Q: The target is a sensor domain-containing protein from Mycobacterium sp.

Target sequence: QNMWDDSPGVADRNCLAVDGPAEDKIYAGRGWTAMRAQVLQEPGDAGTHYVLQSVVAFPSVADAAAFFSASSLSWRACSNRRFTYTRAGTDPVWTTAQVSNATGTLAISLVLDGIRHWTCQHALTVAKRVAIDVQACAYNQTEPAAVAIVGQIAAKLADR

Starting minibinder: DIFARLMAELRPPLPEFFRGSGSRYVRVRTQEADADGRVAYSEYVLYLSDDGRSAVVVRVRRR

Predicted structure:
């Protein structure tokens, strides 16, 4: 309701953390106070691009830093793995790359198995008491789009 | 509260990511929530420039 909940389909909690931004069971119990998320995609059912960008506020810098630290461990644990998103009918399989942490931004790529190579990048950083949590997907995407979007949002927070 | 104003002013990323799409339109659905369960939704549609470097809002809906 307040956030996304993919937990029924992803049993490994570390891979649930990698699966997408603003995940309810990953943020639950972490003390967040407010969030804003935007989903960007082409209108209609056959889009070729997808972005979920979000900011999540915590009561303190320390709370945001603790969330980042926990995420670093979880994303590392789901690096270079395959996991199934269990759903009726299709059960898509994702392959994850090695998480990176360049200058305090976690980034990991996920590729959907199949001939079309739907590719997502998930990026996370914290600035002040805000987590910036972004996923960007497209077919055959190799550019660091989620990292770029995280950087744009972080720059706006620094200016305030 | 500065964080509340910043979150309200958060704009979508540059439309460059959507360059190469078969559509010039990008739908933006916004969700705001707090831990007390308050939720607000809105939607707007962007029309992208030819080079994908800018966009204009062509439709706004609030729910």
């Amino acid at each position: 309701q307040n956030m996304w909940d993919d937990s029924p389909g992803v049993a490994d909690r570390n891979c649930l953390a990698v699966d997408g931004p603003a995940e309810d069971k990953i943020y639950a119990g972490r003390g967040w106070t407010a969030m804003r998320a935007q989903v960007l995609q082409e209108p209609g059912d056959a889009g070729t691009h997808y972005v979920l960008q979000s900011v999540v506020a915590f009561p303190s810098v320390a709370d945001a830093a603790a969330f980042f630290s926990a995420s670093s461990l979880s994303w590392r644990a789901c690096s270079n793995r395959r996991f199934t998103y269990t759903r009726a009918g299709t059960d898509p399989v994702w392959t994850t790359a090695q998480v990176s942490n360049a200058t305090g931004t976690l980034a990991i790529s996920l590729v959907l198995d199949g001939i079309r190579h739907w590719t997502c990048q998930h990026a996370l950083t914290v600035a002040k008491r805000v987590a910036i949590d972004v996923q960007a997907c497209a077919y055959n995407q190799t550019e660091p789009a989620a990292v770029a979007i995280v950087g744009q949002i972080a720059a706006k927070l620094a200016d305030r | 509260d500065i964080f509340a104003r910043l979150m309200a002013e958060l704009r979508p990323p540059l439309p460059e990511f959507f360059r190469g799409s078969g559509s010039r339109y990008v739908r933006v659905r916004t969700q705001e929530a707090d831990a007390d369960g308050r939720v607000a939704y809105s939607e707007y549609v962007l029309y992208l420039s030819d080079d994908g470097r800018s966009a204009v809002v062509v439709r706004v809906r609030r729910r």

A: All structures and effects of sequence changes described here are inferred from computer predictions, not measured.

Q: Give me a call on the binder substitutions Ile2Val, Glu9Asn and Arg27Ser: keep, cut, or indifferent?

A: Indifferent; predicted binding is about flat, so the starting design remains the reference. In the binder's first helix, Val2 gains contact with target Leu157, while Asn9 trades a salt bridge to target Arg160 for a backbone hydrogen bond to Lys156. On the first strand, Ser27 loses side-chain contact with target Gln41 but retains the backbone pairing.

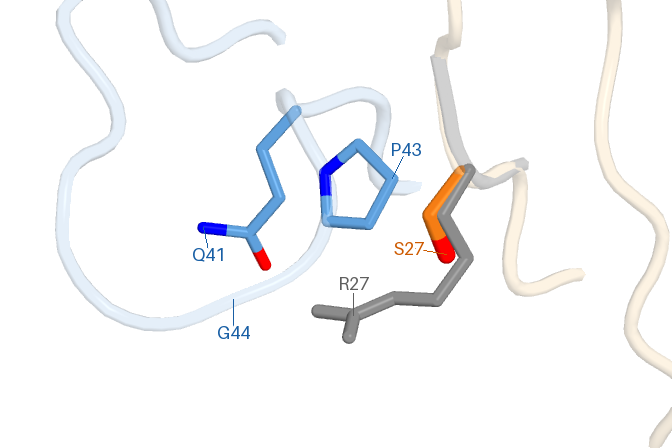
Arg27Ser near target Gln41, Pro43 and Gly44, with the old side chain gray, the new one orange and target residues blue. Throughout, dashed lines are the polar contacts of just the one model drawn; a bond that most other predictions lack is treated as absent in the text.

Q: What's the effect of Met7Arg, Glu9Leu and Gln31Lys on binding?

A: Strongly positive in the prediction, and this design becomes the reference. Leu9 gives up the salt bridge to nestle against target Val55, Lys156 and Leu157, a largely nonpolar patch. On the strand, Lys31 retains glutamine's hydrogen bonds, adds one to the backbone of target Met3, and lies along Met3 and Trp4. These gains may outweigh placing Arg7 near the like-charged target Arg36, though no substitution is isolated.

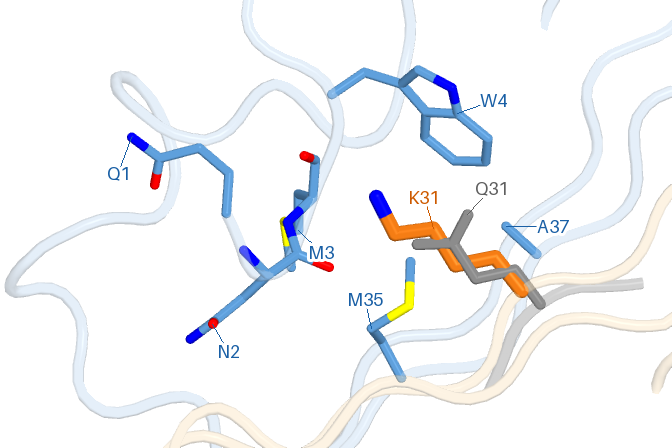
Gln31Lys beside target Asn2, Met3, Trp4 and Ala37.

Q: Predict the consequence of Leu6Thr, Ser21Asp and Ala35Asn for target engagement.

A: Probably much weaker engagement. Helical Leu6 covers target Ala34, Met35, Arg36 and Val55; the smaller threonine reaches only Val55. In the loops, Asp21 loses serine's hydrogen bond to target Glu42, plausibly through charge repulsion, and Asn35 exchanges backbone pairing with target Thr33 for contacts with Trp32.

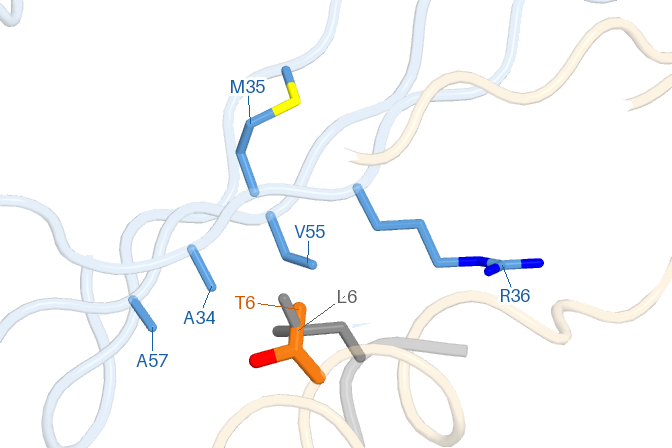
Leu6Thr among target Ala34, Met35, Arg36 and Val55.

Q: Quick check on Phe3Leu, Leu6Phe and Leu9Asn: gain, loss, or wash?

A: A predicted loss. Leu3 still meets target Ala34, while Phe6 leaves that residue and reaches target Ala57 and Val130. Asn9 loses target Val55 and Leu157, suggesting that a short polar side chain covers this patch poorly.

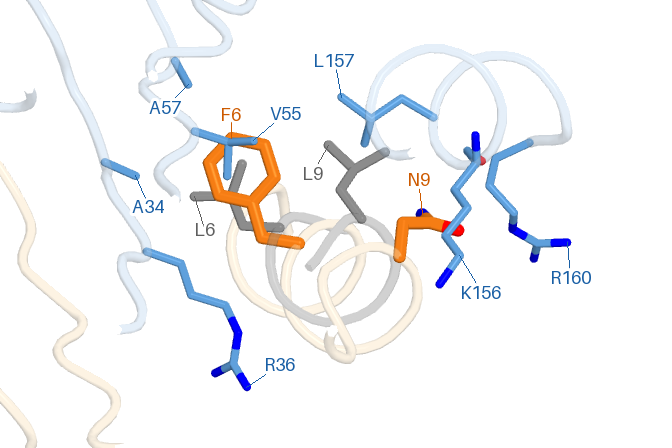
Leu6Phe and Leu9Asn with target Ala34, Val55, Lys156 and Leu157.

Q: Evaluate Phe3Trp, Leu9Asp and Leu14Ala: better binder, worse binder, or equivalent?

A: A worse binder, as modelled. Trp3 spreads over more of the target, and loop residue Ala14 meets target Ile149. However, Asp9 exchanges target Val55 and Leu157 for a salt bridge to Arg160, and binder Ile2 and Leu6 lose target Ala34. The new contacts apparently fail to compensate.

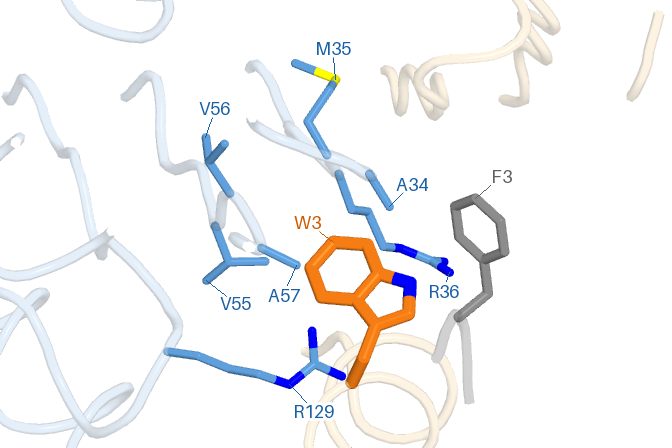
Phe3Trp near target Ala34, Arg36 and Val55, with the old binder laid onto the new pose.

Q: What do Phe18Trp, Gly20Met and Glu32Asp do to affinity?

A: They are predicted to reduce it. In the second helix, the bulkier Trp18 loses target Val51, and nearby binder Ser21 and Ser23 lose target Glu42. Loop residue Met20 only grazes the surface. Strand residue Asp32 preserves the salt bridge to target Arg36, so the cost may lie around the second helix.

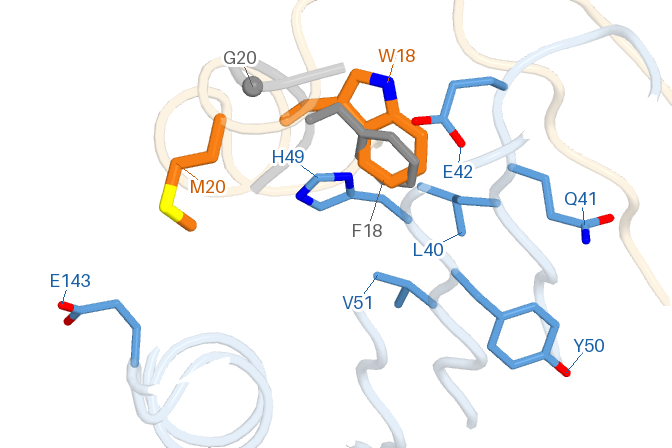
Phe18Trp and Gly20Met with target Leu40, Glu42, His49 and Val51.

Q: Your call on Val26Ala, Arg29His and Lys31Ala: keep, cut, or indifferent?

A: Cut; predicted binding worsens sharply. His29 and Ala31 maintain the strand's backbone pairing, but Ala31 cannot reach target Asn2, Met3 and Trp4, and Ala26 loses valine's fit against target Leu40 and Gln41. The strand seems to need its side chains as well as its backbone.

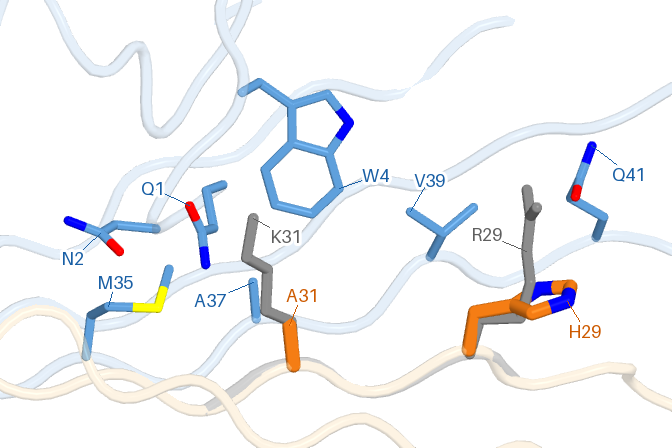
Lys31Ala and Arg29His alongside target Asn2, Trp4, Ala37 and Val39.

Q: What's the effect of Ala8Gly, Leu9Arg and Phe18Tyr, in brief?

A: Strongly negative, as computed. The binder shifts, leaving none of these residues in steady contact with the target. Glycine may loosen the first helix, and arginine may be unwelcome near target Lys156 and Arg160, but the changed pose obscures the cause.

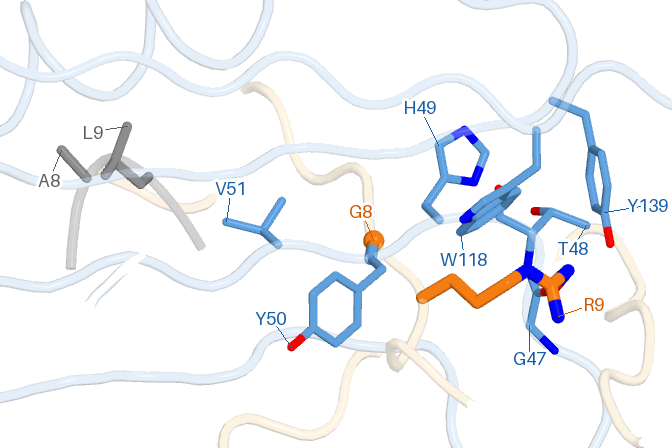
Leu9Arg and Ala8Gly with target His49, Tyr50 and Trp118, the old binder laid onto the new pose.

Q: Predict what Pro13Ala, Ser21Ala and Ala35Gly mean for engagement.

A: Probably stronger engagement, and all three loop substitutions enter the reference. Ala13, like proline, only skims the target. Ala21 forgoes a hydrogen bond and rests against target Glu42 and His49, while Gly35 moves its backbone bond from target Thr33 to Asn2. Elsewhere, binder Arg11 gains hydrogen bonds to target Gln38 and Gln152, and binder Leu14 reaches target Val51. The benefit may come from the loops settling differently.

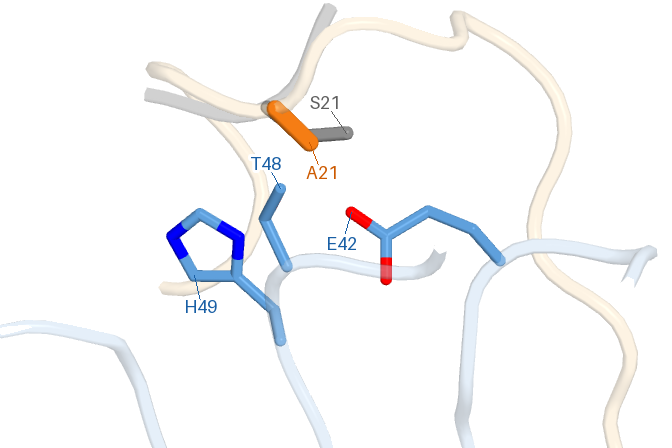
Ser21Ala beside target Glu42, Thr48 and His49.

Q: Glu16Asp, Tyr25Arg and Glu32Gln: gain, loss, or wash?

A: A computed loss. Position 16, in the second helix, has little contact either way, and strand residue Arg25 still leans on target Pro43. Gln32 reduces the salt bridge with target Arg36 to a hydrogen bond, a plausible cost. Binder Arg11 also loses its newly gained bonds.

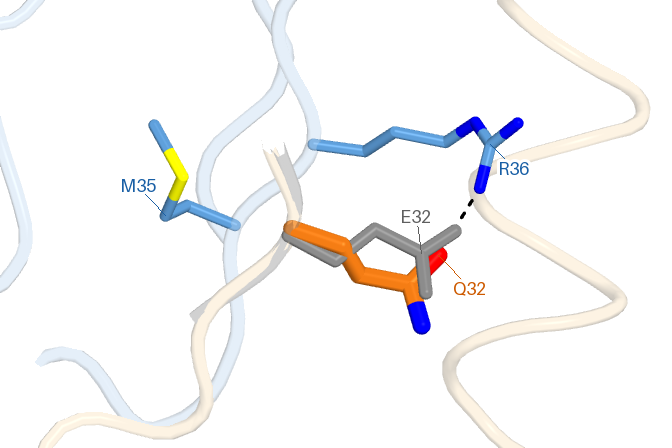
Glu32Gln next to target Met35 and Arg36.

Q: Evaluate Leu6Trp, Arg11Lys and Lys31Asn: better, worse, or equivalent?

A: A far worse binder, by prediction. Trp6 reaches target Ala57 and Val130 but leaves Met35. Lys11 loses arginine's hydrogen bonds to target Gln38, Gln53 and Gln152, so positive charge alone seems insufficient there. The short Asn31 retains only its backbone pairing with target Ala37.

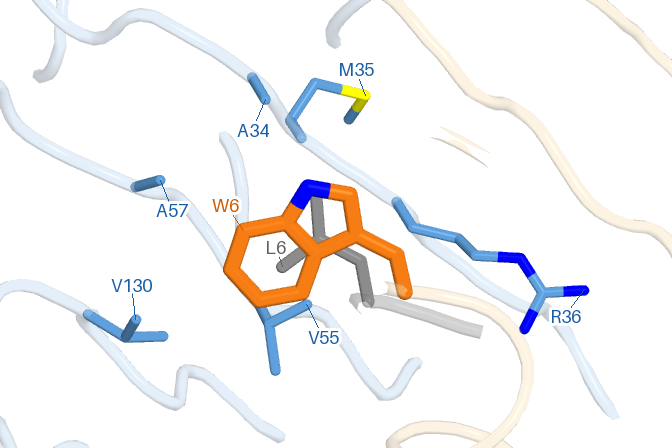
Leu6Trp among target Met35, Val55, Ala57 and Val130.

Q: What happens to affinity with Arg11Gln, Leu14Ile and Gly37Tyr?

A: It is expected to fall steeply. Gln11 replaces arginine's network with a backbone bond to target Lys156. Ile14 holds target Leu40 but loses Val51 and Ile149, perhaps because it branches closer to the backbone. Loop residue Tyr37 loses glycine's backbone bond to target Asn2.

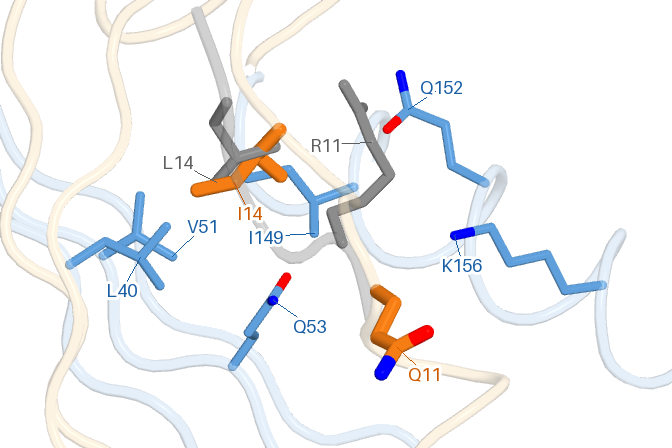
Leu14Ile and Arg11Gln with target Leu40, Val51, Ile149 and Gln152.

Q: Give me a call on Tyr25His, Arg27Gly and Asp34Gln: keep, cut, or indifferent?

A: Cut; modelled binding is much worse. The local changes look too modest to explain it: His25 still meets target Pro43, Gly27 loses that contact but stays paired with target Gln41, and loop position 34 remains peripheral. Glycine may destabilize the strand, and binder Arg11 again loses its hydrogen bonds.

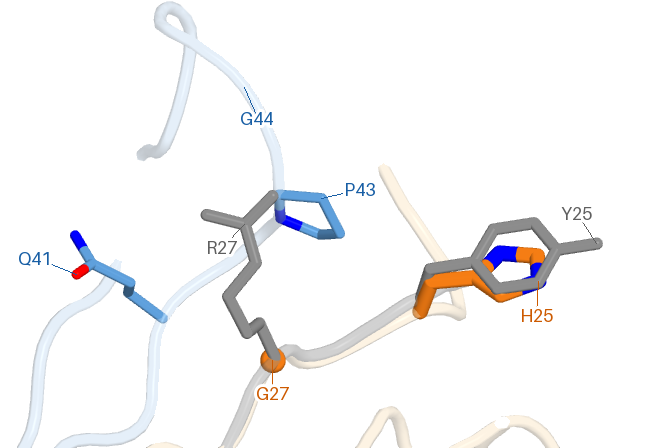
Arg27Gly and Tyr25His near target Gln41, Pro43 and Gly44.

Q: What's the effect of Ile2Tyr, Arg11His and Glu32Asp on binding?

A: Very negative, in the prediction. Tyr2 loses isoleucine's contact with target Ala34, and His11 merely brushes target Lys156, making none of arginine's hydrogen bonds. Asp32 retains the salt bridge to target Arg36, though its share of the cost cannot be separated.

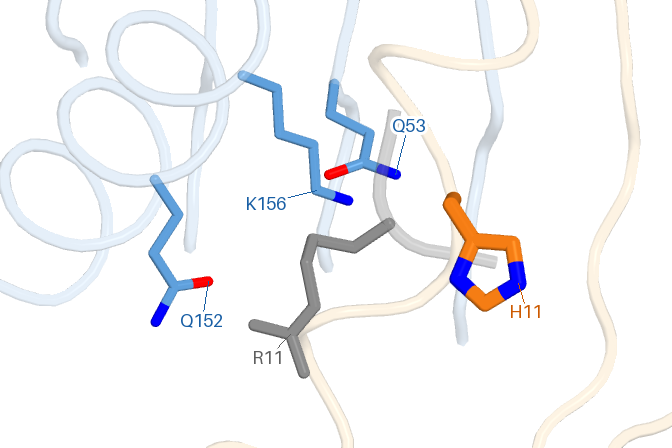
Arg11His beside target Gln53, Gln152 and Lys156.

Q: Predict the consequence of Leu9Glu, Lys31Gln and Gly35Ala.

A: Probably much weaker engagement. Each restores a starting residue. Glu9 loses target Val55 and Lys156, Gln31 loses target Met3, and Ala35 returns to target Thr33. This suggests that at least one of these positions contributes to the earlier gains.

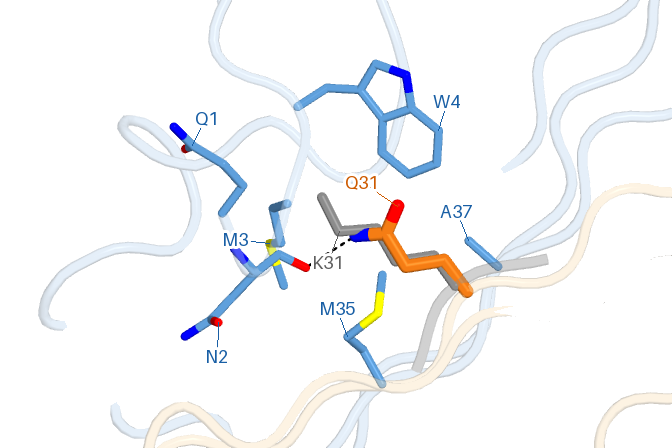
Lys31Gln with target Asn2, Met3, Trp4 and Ala37.

Q: Quick check on Leu10Phe, Phe18Met and Lys31Gln: gain, loss, or wash?

A: A predicted loss. In the loop after the first helix, Phe10 gains target Ser54 but loses Ala37 and Ile153, perhaps fitting less snugly than leucine. Met18 trades target Glu42 for Val51, Gln31 again misses target Met3, and binder Arg11 loses its hydrogen bonds.

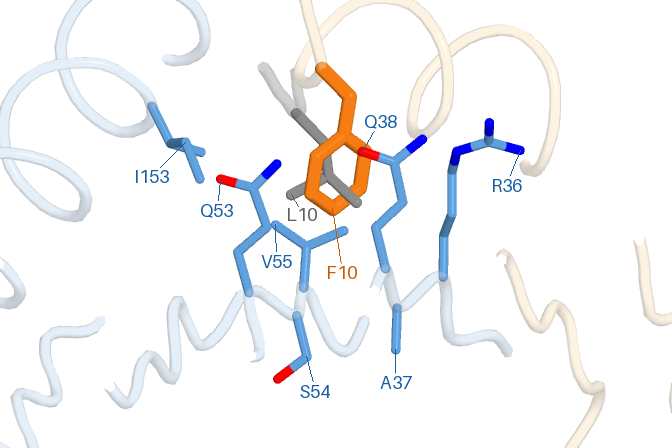
Leu10Phe among target Arg36, Gln38, Val55 and Ile153.

Q: Evaluate Phe18Met, Lys31Phe and Gly35Ala: better, worse, or equivalent?

A: A much worse binder, as modelled. Phe31 sits against target Trp4 and Ala37, but its ring cannot donate lysine's hydrogen bonds to the backbone of target Asn2 and Met3. Met18 and Ala35 repeat their earlier exchanges, and the binder's Arg11 bonds disappear again.

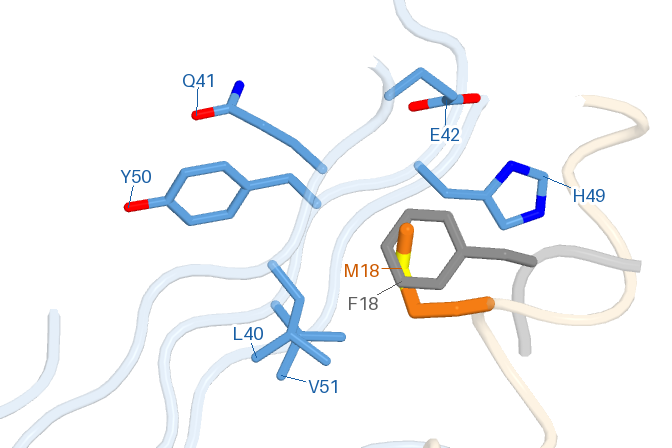
Phe18Met near target Leu40, Glu42, His49 and Val51.

Q: What do Phe18Ser, Arg27Ser and Ala33Met do to affinity?

A: They greatly reduce predicted affinity. Ser18 abandons the patch formed by target Leu40, Gln41, Glu42 and His49, while strand residue Met33 adds target Gln1 and Met3. Ser27 preserves its backbone pairing and also appears in an earlier neutral design, so the missing ring is a likelier cause.

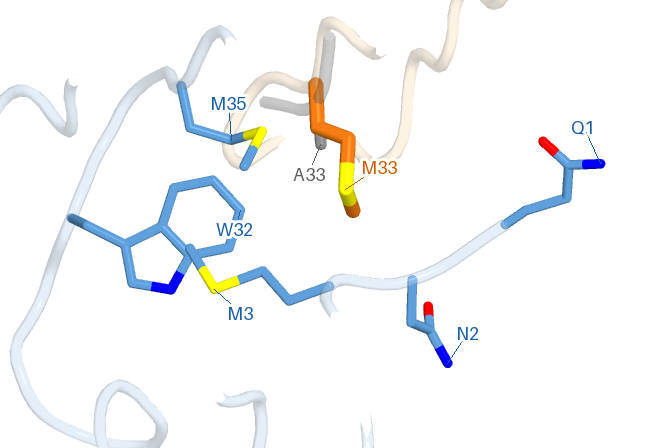
Ala33Met beside target Gln1, Met3, Trp32 and Met35.

Q: Your call on Phe3His, Phe17Leu and Tyr25Gly: keep, cut, or indifferent?

A: Cut; predicted binding is far worse, and the binder's placement is too uncertain to read new contacts. In the reference, Phe3 meets target Ala34, Tyr25 meets target Pro43, and Phe17 in the second helix lies against target His49, Val51, Ala136 and Ala145. Replacing them together may damage the interface, the fold or both.

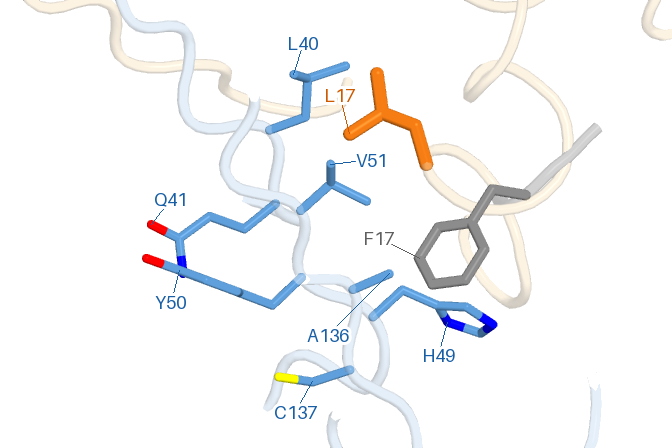
Phe17Leu near target His49, Val51 and Ala136, with the variant laid onto the earlier design's pose.

Q: Which design is best overall?

A: The one carrying Met7Arg, Glu9Leu and Gln31Lys together with Pro13Ala, Ser21Ala and Ala35Gly. It is predicted to bind far better than the start, with a confidently modelled interface.

Final sequence: DIFARLRALLRPALPEFFRGAGSRYVRVRTKEADGDGRVAYSEYVLYLSDDGRSAVVVRVRRR

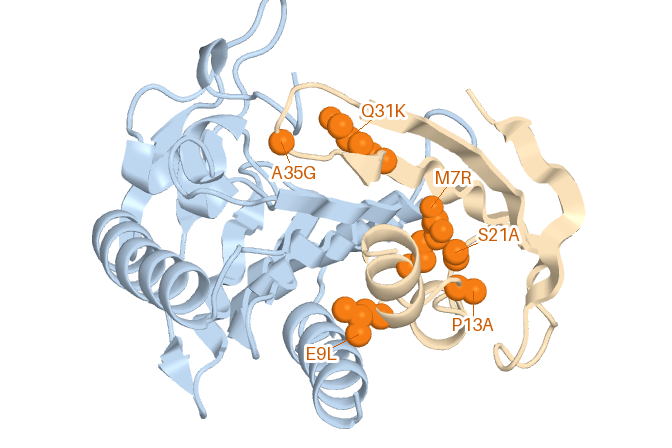
The whole final complex, with the target pale blue, the binder pale orange and side chains that differ from the start as orange spheres.

Q: What does this target want from a binder?

A: The predictions favor a strand whose positions 27, 29, 31 and 33 pair with the backbone of target Gln41, Val39, Ala37 and Met35. Along it, they favor nonpolar Val26 against target Leu40, a long hydrogen-bond donor, Lys31, reaching the target's N-terminal residues, and acidic Glu32 facing target Arg36.

Beside the strand, they favor leucines at binder positions 6, 9 and 10 around target Val55, another at 14 near target Val51, and phenylalanines at 17 and 18 around target His49. The preferred loops have Arg11 bonding to target Gln152 and small residues at 13, 21, 35 and 37.

Designs fare worse in the predictions when they replace binder Leu9 with a polar residue, substitute Arg11 or Lys31, trim the strand's side chains to alanine or glycine, or resize the leucines and phenylalanines, even when a larger ring reaches more of the target. Because the substitutions come in groups, each preference is an inference, best supported where it recurs, as at positions 6, 9, 11, 18 and 31.